Side-chain swaps in a nanobody against a HEPN AbiU2-like protein

The target is a HEPN AbiU2-like domain-containing protein from Gammaproteobacteria.

Target sequence: MRVADKILTDIEDSLLKAEASYQLWWGIKHHGITEHYGALNDLDYVDFFHASIPIYLQSIFICLSKVFDRAGDLSGIRALKRELTNIGQESISDQISSILERNVDQIKSIKGIRDQSVGHRKTSKTVDDIYSENPITPDEIKALIDDLKSVVELASKAFERQSNVLSTQRYLNATINLMVALKKT

Starting nanobody, numbered sequentially along the chain: QWQLVESGGGLVQAGGSLRLSCTASGRSIGYDVVGWYRQTAGNEREWVAFIDFYNVINYADSVKGRFTISRDNAKNTVYLQMNSLKPEDTAVYYCARLEPRFNDDIPTPYWGQGTPVTVSS

A model of the two together, with the target as the first chain:
Amino acid sequence: MRVADKILTDIEDSLLKAEASYQLWWGIKHHGITEHYGALNDLDYVDFFHASIPIYLQSIFICLSKVFDRAGDLSGIRALKRELTNIGQESISDQISSILERNVDQIKSIKGIRDQSVGHRKTSKTVDDIYSENPITPDEIKALIDDLKSVVELASKAFERQSNVLSTQRYLNATINLMVALKKT
Amino acid sequence: QWQLVESGGGLVQAGGSLRLSCTASGRSIGYDVVGWYRQTAGNEREWVAFIDFYNVINYADSVKGRFTISRDNAKNTVYLQMNSLKPEDTAVYYCARLEPRFNDDIPTPYWGQGTPVTVSS
């Protein structure tokens, strides 16, 4: 197994977990509140849904930040760009850099939220303070996830391998289907 | 500086059809949640339909089966196809961008100017 294959597999795993968590979170938070309020607040189920929201949200920020972590050159985007340079694929490395540049503010906010809210840091700040200091919106997270899938697809093509990114909204659909099923009972 | 502009309203006989358009300028709507609302004189705006950035669609019960919402990202436009129109559908129709937030339950709407629809008997 090439070094590049391991790097891409690690990025793909982090990205899959981030996108799955996002779809679960979006399904409960956005569609649950708007269309399935009764199921979310049914005494038999309310604790499951209300606990799931912050758990999936935390997972989104943890998993996305792993793609950009500075744990040396062992994994992540920096390692991927190094391997592209090693095989003479500077044009693809430049395309990946362009994708990252349009997301630089979002990446900074994700790391800030992870550092202030997820680690065992002293938490004198409110949730509102953390988001005002690290501005980012759910639509910006969705756009970043889609851009990172494009990075994996570009790099996978350069290494003549098949990319393994989430191509469906199966977790969102499953979340909505669960809430619909609970309404019928 | 961005805005939403509704169009396609007008006068139509009961049983007829209209297609409303909501076109954004100054920003892409590809990652927006967009809703349609309607308002009769002296009443609050009533939700009709929305489409999110996964293209998951929801309708008010009063329009299910008759109205269809869709998005065309290349034209930066959301459509509301209204079929089998009834006199009760007479209203000013507004589109809105609904801005979701991580720490709020209810998205903030950003409204267009509205397009009047009249359905005659």

All structures and binding effects described here are computed predictions rather than measurements.

The first candidate carries Asp104Tyr in the binder's CDR3 loop and is a far poorer predicted binder than the start. The aspartate only grazes target Lys29, yet with tyrosine the nanobody cannot be placed reliably on the target. So slight a contact does not explain so large a drop, and the start remains the best design so far.

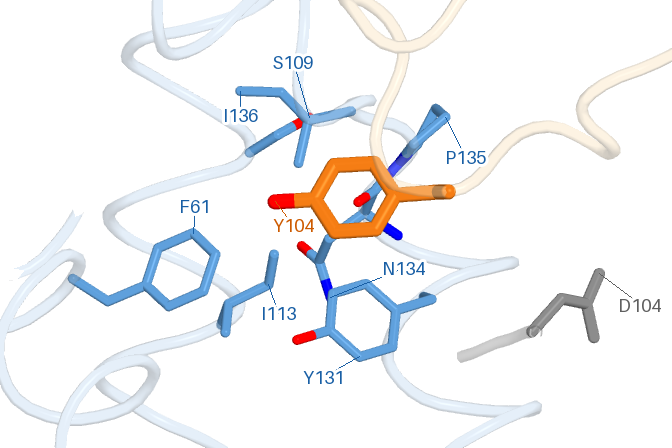
Asp104Tyr overlaid on the earlier pose, with the old side chain gray, the new one orange, and target residues including Tyr131 and Ile136 blue. Only one of the repeated predictions is pictured each time, with dashes for its possible hydrogen bonds; some don't hold up in repeat predictions, and the text doesn't count them.

Tyr54Asp, in CDR2, ranks far lower than the start. The tyrosine lies against target Tyr22, Gln23, Trp26, Lys142, Gln169 and Leu172, with a backbone hydrogen bond to Gln169. The variant has no dependable pose. A short, charged aspartate probably cannot cover this broad, partly aromatic surface, so Tyr54 stays.

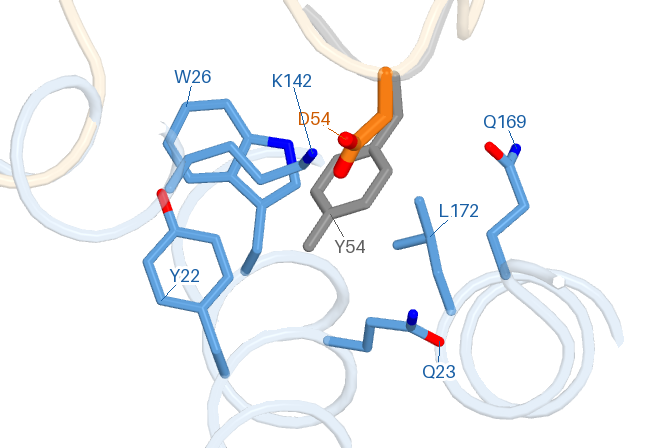
Tyr54Asp overlaid on the earlier pose, beside target Tyr22, Trp26 and Leu172.

Arg101Lys, in CDR3, gives a better predicted binder. Arginine brushes target Pro138, while lysine keeps the positive charge and lightly touches Trp25 and Lys29 as well. Elsewhere, binder Phe50 and Asp52 lose their contacts with target His31. The slimmer side chain may fit more easily, though these contacts do not clearly explain the gain. This becomes the best design so far.

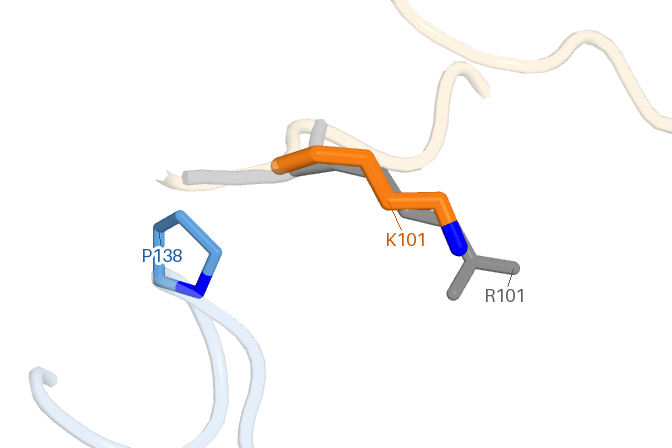
Arg101Lys next to target Pro138.

Pairing Phe53Trp with Tyr54Phe in CDR2 produces a candidate that ranks far lower and is set aside. Binder Phe53 rests on target Tyr22, Trp26, Asp139 and Lys142, sharing much of Tyr54's patch. One swap enlarges a ring, the other removes a hydroxyl, and the resulting pose is uncertain. Either could be responsible, but keeping both positions aromatic is evidently not enough.

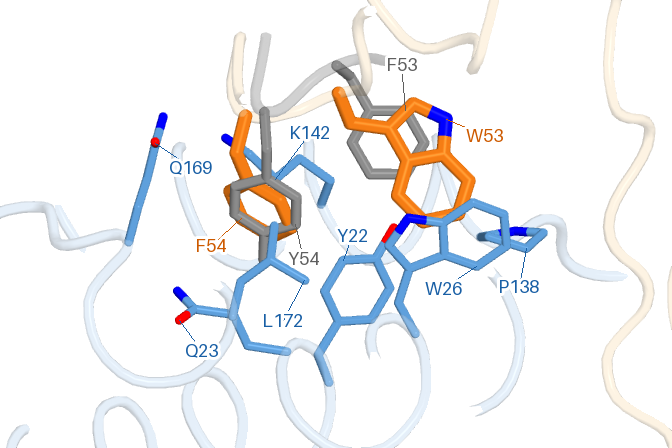
Phe53Trp and Tyr54Phe with target Tyr22, Trp26, Lys142 and nearby residues.

With Tyr31Pro in CDR1 and Asp105Ile in CDR3, the nanobody is a much poorer predicted binder. Its Tyr31 had covered target Lys142, Ala143 and Asp146 and hydrogen-bonded to Asp146, while its Asp105 formed a salt bridge with target Lys29. Proline cannot donate a hydrogen bond, and isoleucine has no charge. Both losses may matter, but no trustworthy pose emerges, and neither swap is kept.

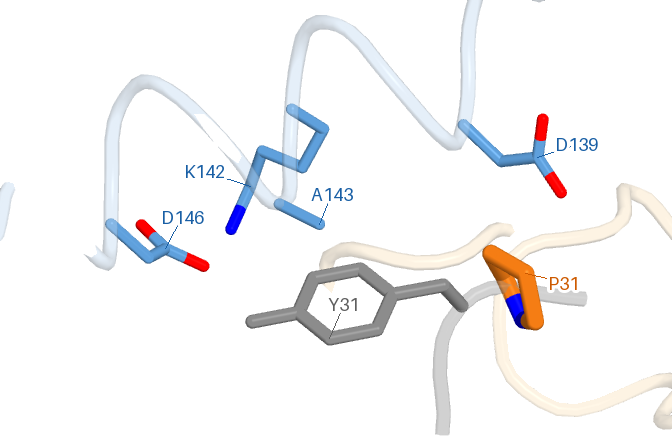
Tyr31Pro near target Lys142, Ala143 and Asp146.

The swap Tyr54Trp ranks far below the best design so far and is dropped. Tyrosine's fit between target Tyr22, Trp26 and Leu172 gives way to an unreliable placement. Since both a smaller acid and a larger ring fare badly, the site seems to depend on a particular shape, and extra hydrophobic area is no substitute.

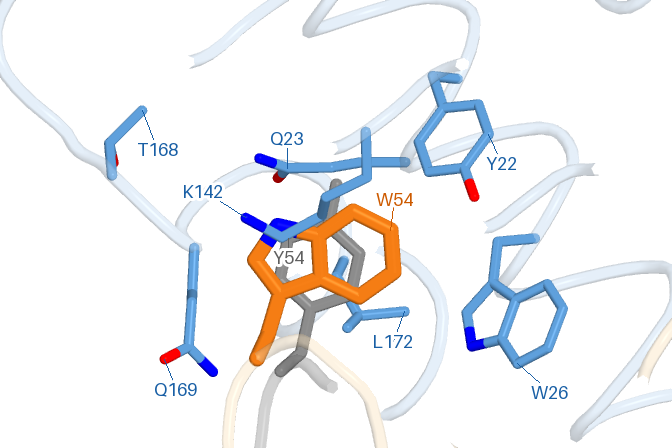
Tyr54Trp among target Tyr22, Trp26, Gln169 and Leu172.

Val33Trp in CDR1, combined with Glu99Ala in CDR3, also ranks far lower. The valine sits against target Trp26 and the glutamate against target Thr137, whereas the variant has no convincing pose. Tryptophan may crowd a space suited to valine, or alanine may give up a useful contact. The pair cannot separate these possibilities, and both swaps are discarded.

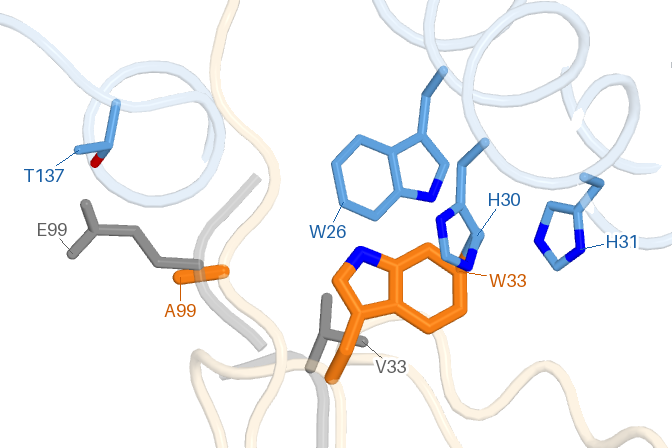
Val33Trp and Glu99Ala with target Trp26, His30, His31 and Thr137.

A candidate bearing Tyr31His and Asp105Tyr is a far poorer predicted binder and is not retained. Its position on the target is uncertain. Histidine has less reach than tyrosine toward target Asp146, and a neutral tyrosine cannot preserve the salt bridge to target Lys29. Again the two positions change together, so neither can be blamed alone.

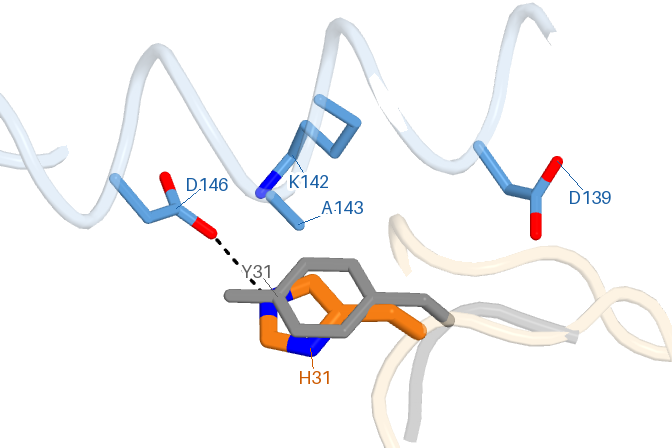
Tyr31His beside target Lys142, Ala143 and Asp146.

Val34Ile in CDR1 and Ile57Thr in CDR2 together rank higher, and both carry forward. Neither position touches the target consistently, before or after. Binder Asp52, however, regains its hydrogen bond to target His31 while ceasing to pack against Trp26. The swaps may adjust how the loops sit, an indirect effect that cannot be assigned to either one.

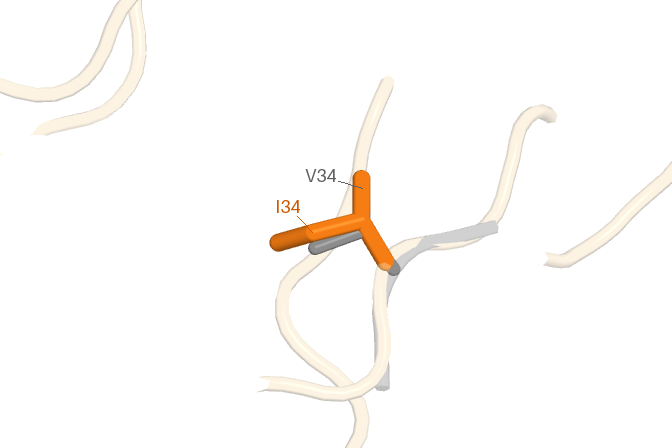
Val34Ile, with no target residue near enough to draw.

Combining Phe50Leu in CDR2 with Pro100Phe in CDR3 yields a better predicted binder, now the best design so far. Leucine gives up the old ring's contacts with target His30, His31 and Thr34. Meanwhile, phenylalanine at binder position 100 keeps proline's contacts with target Trp26 and Pro138 and adds His30. A ring plausibly suits these aromatic neighbors, although the gain belongs to the pair.

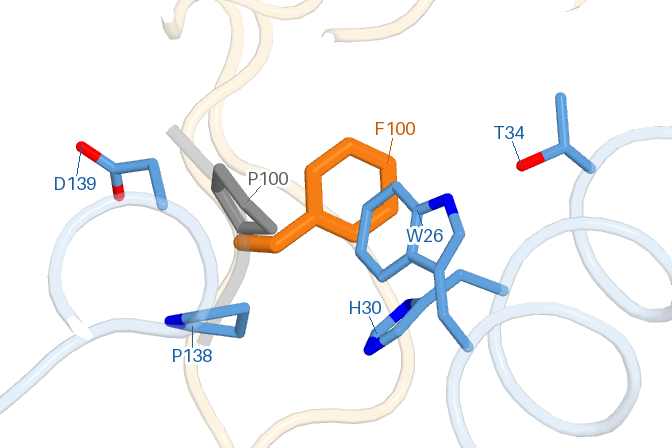
Pro100Phe with target Trp26, His30 and Pro138.

Tyr54Arg ranks far lower, so tyrosine is retained. Its packing around target Tyr22 and Trp26 is replaced by no reliable arrangement. Arginine is long but flexible and would bring a positive charge near target Lys142. Like aspartate and tryptophan, it probably fails to reproduce the fit of a single neutral ring.

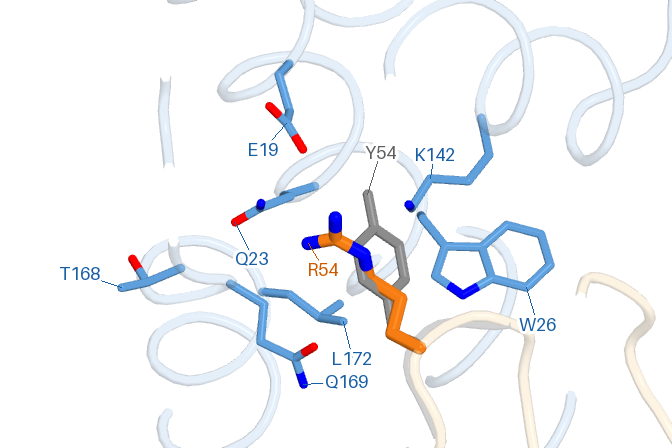
Tyr54Arg overlaid on the earlier pose, near target Glu19, Trp26 and Lys142.

Two CDR3 swaps, Phe102Val and Asp105Glu, make a poorer predicted binder and are left behind. Binder Phe102 fills a largely hydrophobic pocket formed by target Trp25, Leu57, Phe61, Tyr131, Ile136, Thr137, Pro138 and Ile141. Valine stays there but no longer reaches Phe61 or Ile141. Glutamate, despite keeping the negative charge, loses the salt bridge to target Lys29 and leans on Ile33. An underfilled pocket, the lost ion pair, or both could account for the decline.

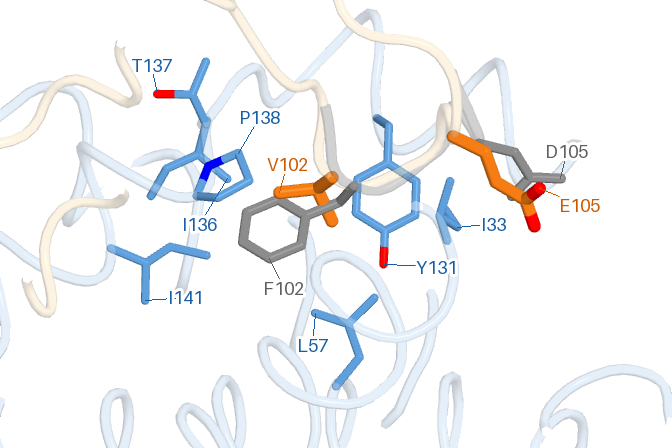
Phe102Val and Asp105Glu with target Ile33, Leu57, Tyr131 and Ile141.

Leu50Phe together with Asp104Tyr ranks about level with the best design so far, which stays unchanged. The restored phenylalanine meets target His30 and Thr34, and the tyrosine skims target Lys29 and Asp128. Asp104Tyr was very costly in the starting design, so its effect appears to depend on the surrounding sequence. Added contacts also need not raise a design's rank.

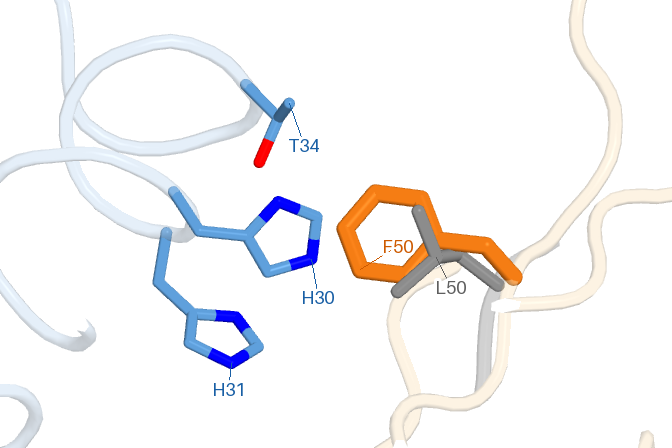
Leu50Phe near target His30, His31 and Thr34.

The candidate with Tyr31Asn in CDR1 and Val56Ile in CDR2 ranks lower and is not kept. Asparagine hydrogen-bonds to target Lys142 and Asp146 but lacks tyrosine's packing against Asp146. Isoleucine adds target Leu172 to valine's contacts with His31 and Ile176. Elsewhere, binder Arg27 and Arg97 gain salt bridges to target Asp139, and binder Phe53 reaches target Pro138, while binder Asn58 loses a hydrogen bond to target His31. With so many apparent gains, the contacts do not readily explain the result.

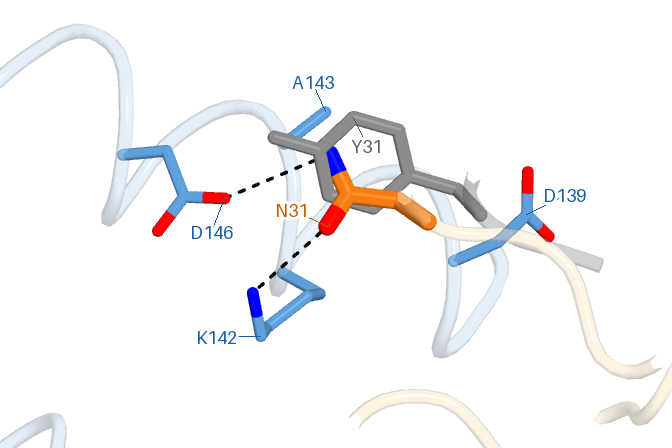
Tyr31Asn beside target Asp139, Lys142, Ala143 and Asp146.

Gly30Lys, in CDR1, is a better predicted binder and becomes the best design so far. Neither residue makes a lasting contact with the target, so there is no direct explanation. Replacing glycine may restrain the loop, or the positive charge may complement target Asp139 and Asp146 at a distance.

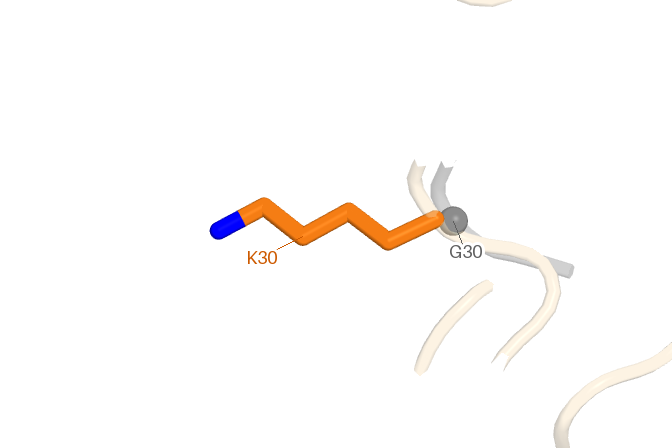
Gly30Lys, with no target residue within drawing distance.

Tyr31Arg with Phe53Asp ranks far lower, and neither swap is adopted. Arginine retains only target Ala143, losing tyrosine's contacts with Lys142 and Asp146. Aspartate retains only target Lys142, losing phenylalanine's contacts with Tyr22, Trp26 and Asp139. Binder Asp32 is no longer close to the like-charged target Asp139, but any relief is apparently outweighed by the lost packing and hydrogen bond.

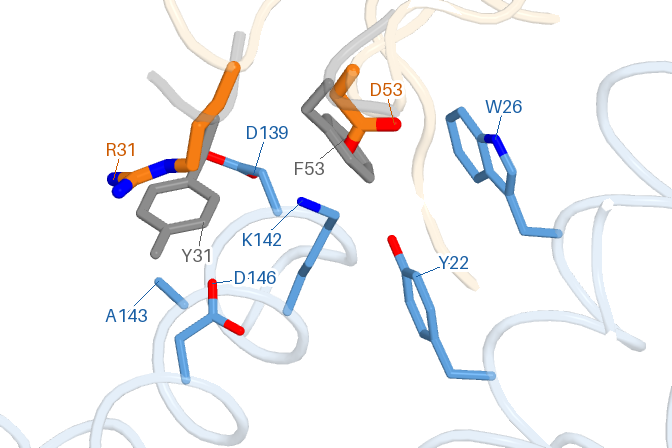
Tyr31Arg and Phe53Asp with target Tyr22, Trp26, Lys142 and Asp146.

The best design overall carries Gly30Lys, Val34Ile, Phe50Leu, Ile57Thr, Pro100Phe and Arg101Lys. It ranks far higher than the start, and its interface is predicted with confidence.

Its sequence: QWQLVESGGGLVQAGGSLRLSCTASGRSIKYDVIGWYRQTAGNEREWVALIDFYNVTNYADSVKGRFTISRDNAKNTVYLQMNSLKPEDTAVYYCARLEFKFNDDIPTPYWGQGTPVTVSS

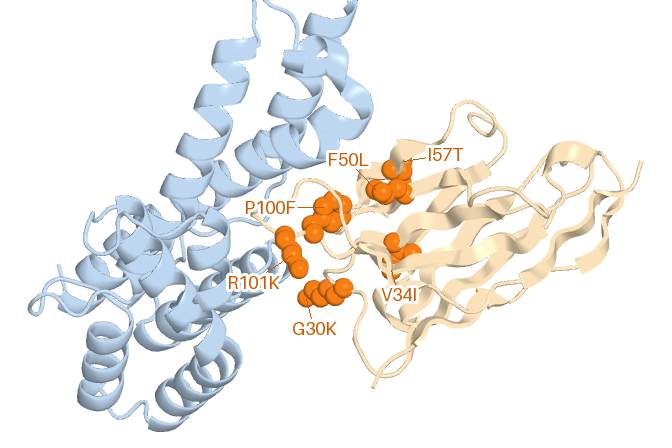
The whole final complex, with the target pale blue, the binder pale orange, and side chains that differ from the start as orange spheres.

The predictions favor a binder that lays well-fitted aromatic rings on this mostly helical site. Binder Phe53 and Tyr54 cover the patch around target Tyr22, Trp26 and Lys142, Phe100 meets target Trp26, His30 and Pro138, and Phe102 fills the pocket containing target Phe61 and Ile141. Binder Tyr31 both packs and hydrogen-bonds at target Asp146. The evidence is clearest for Tyr54, since the other rings change only in paired swaps.

Around these rings, the favored design keeps compact hydrophobic side chains, Val33 against target Trp26 and Val56 against target His31 and Ile176. Its polar partners are short: Asp52 hydrogen-bonds to target Trp26 and His31, Asn103 hydrogen-bonds to target Asp128, and Asp105 pairs with target Lys29.

The predictions argue against charge or extra bulk at binder position 54. With less certainty, they disfavor replacing Tyr31 or Phe53, enlarging Val33, shrinking Phe102, or giving up the Asp105 salt bridge. They favor preserving that core while adjusting positions at or beyond its edge, as with the lysines at binder positions 30 and 101.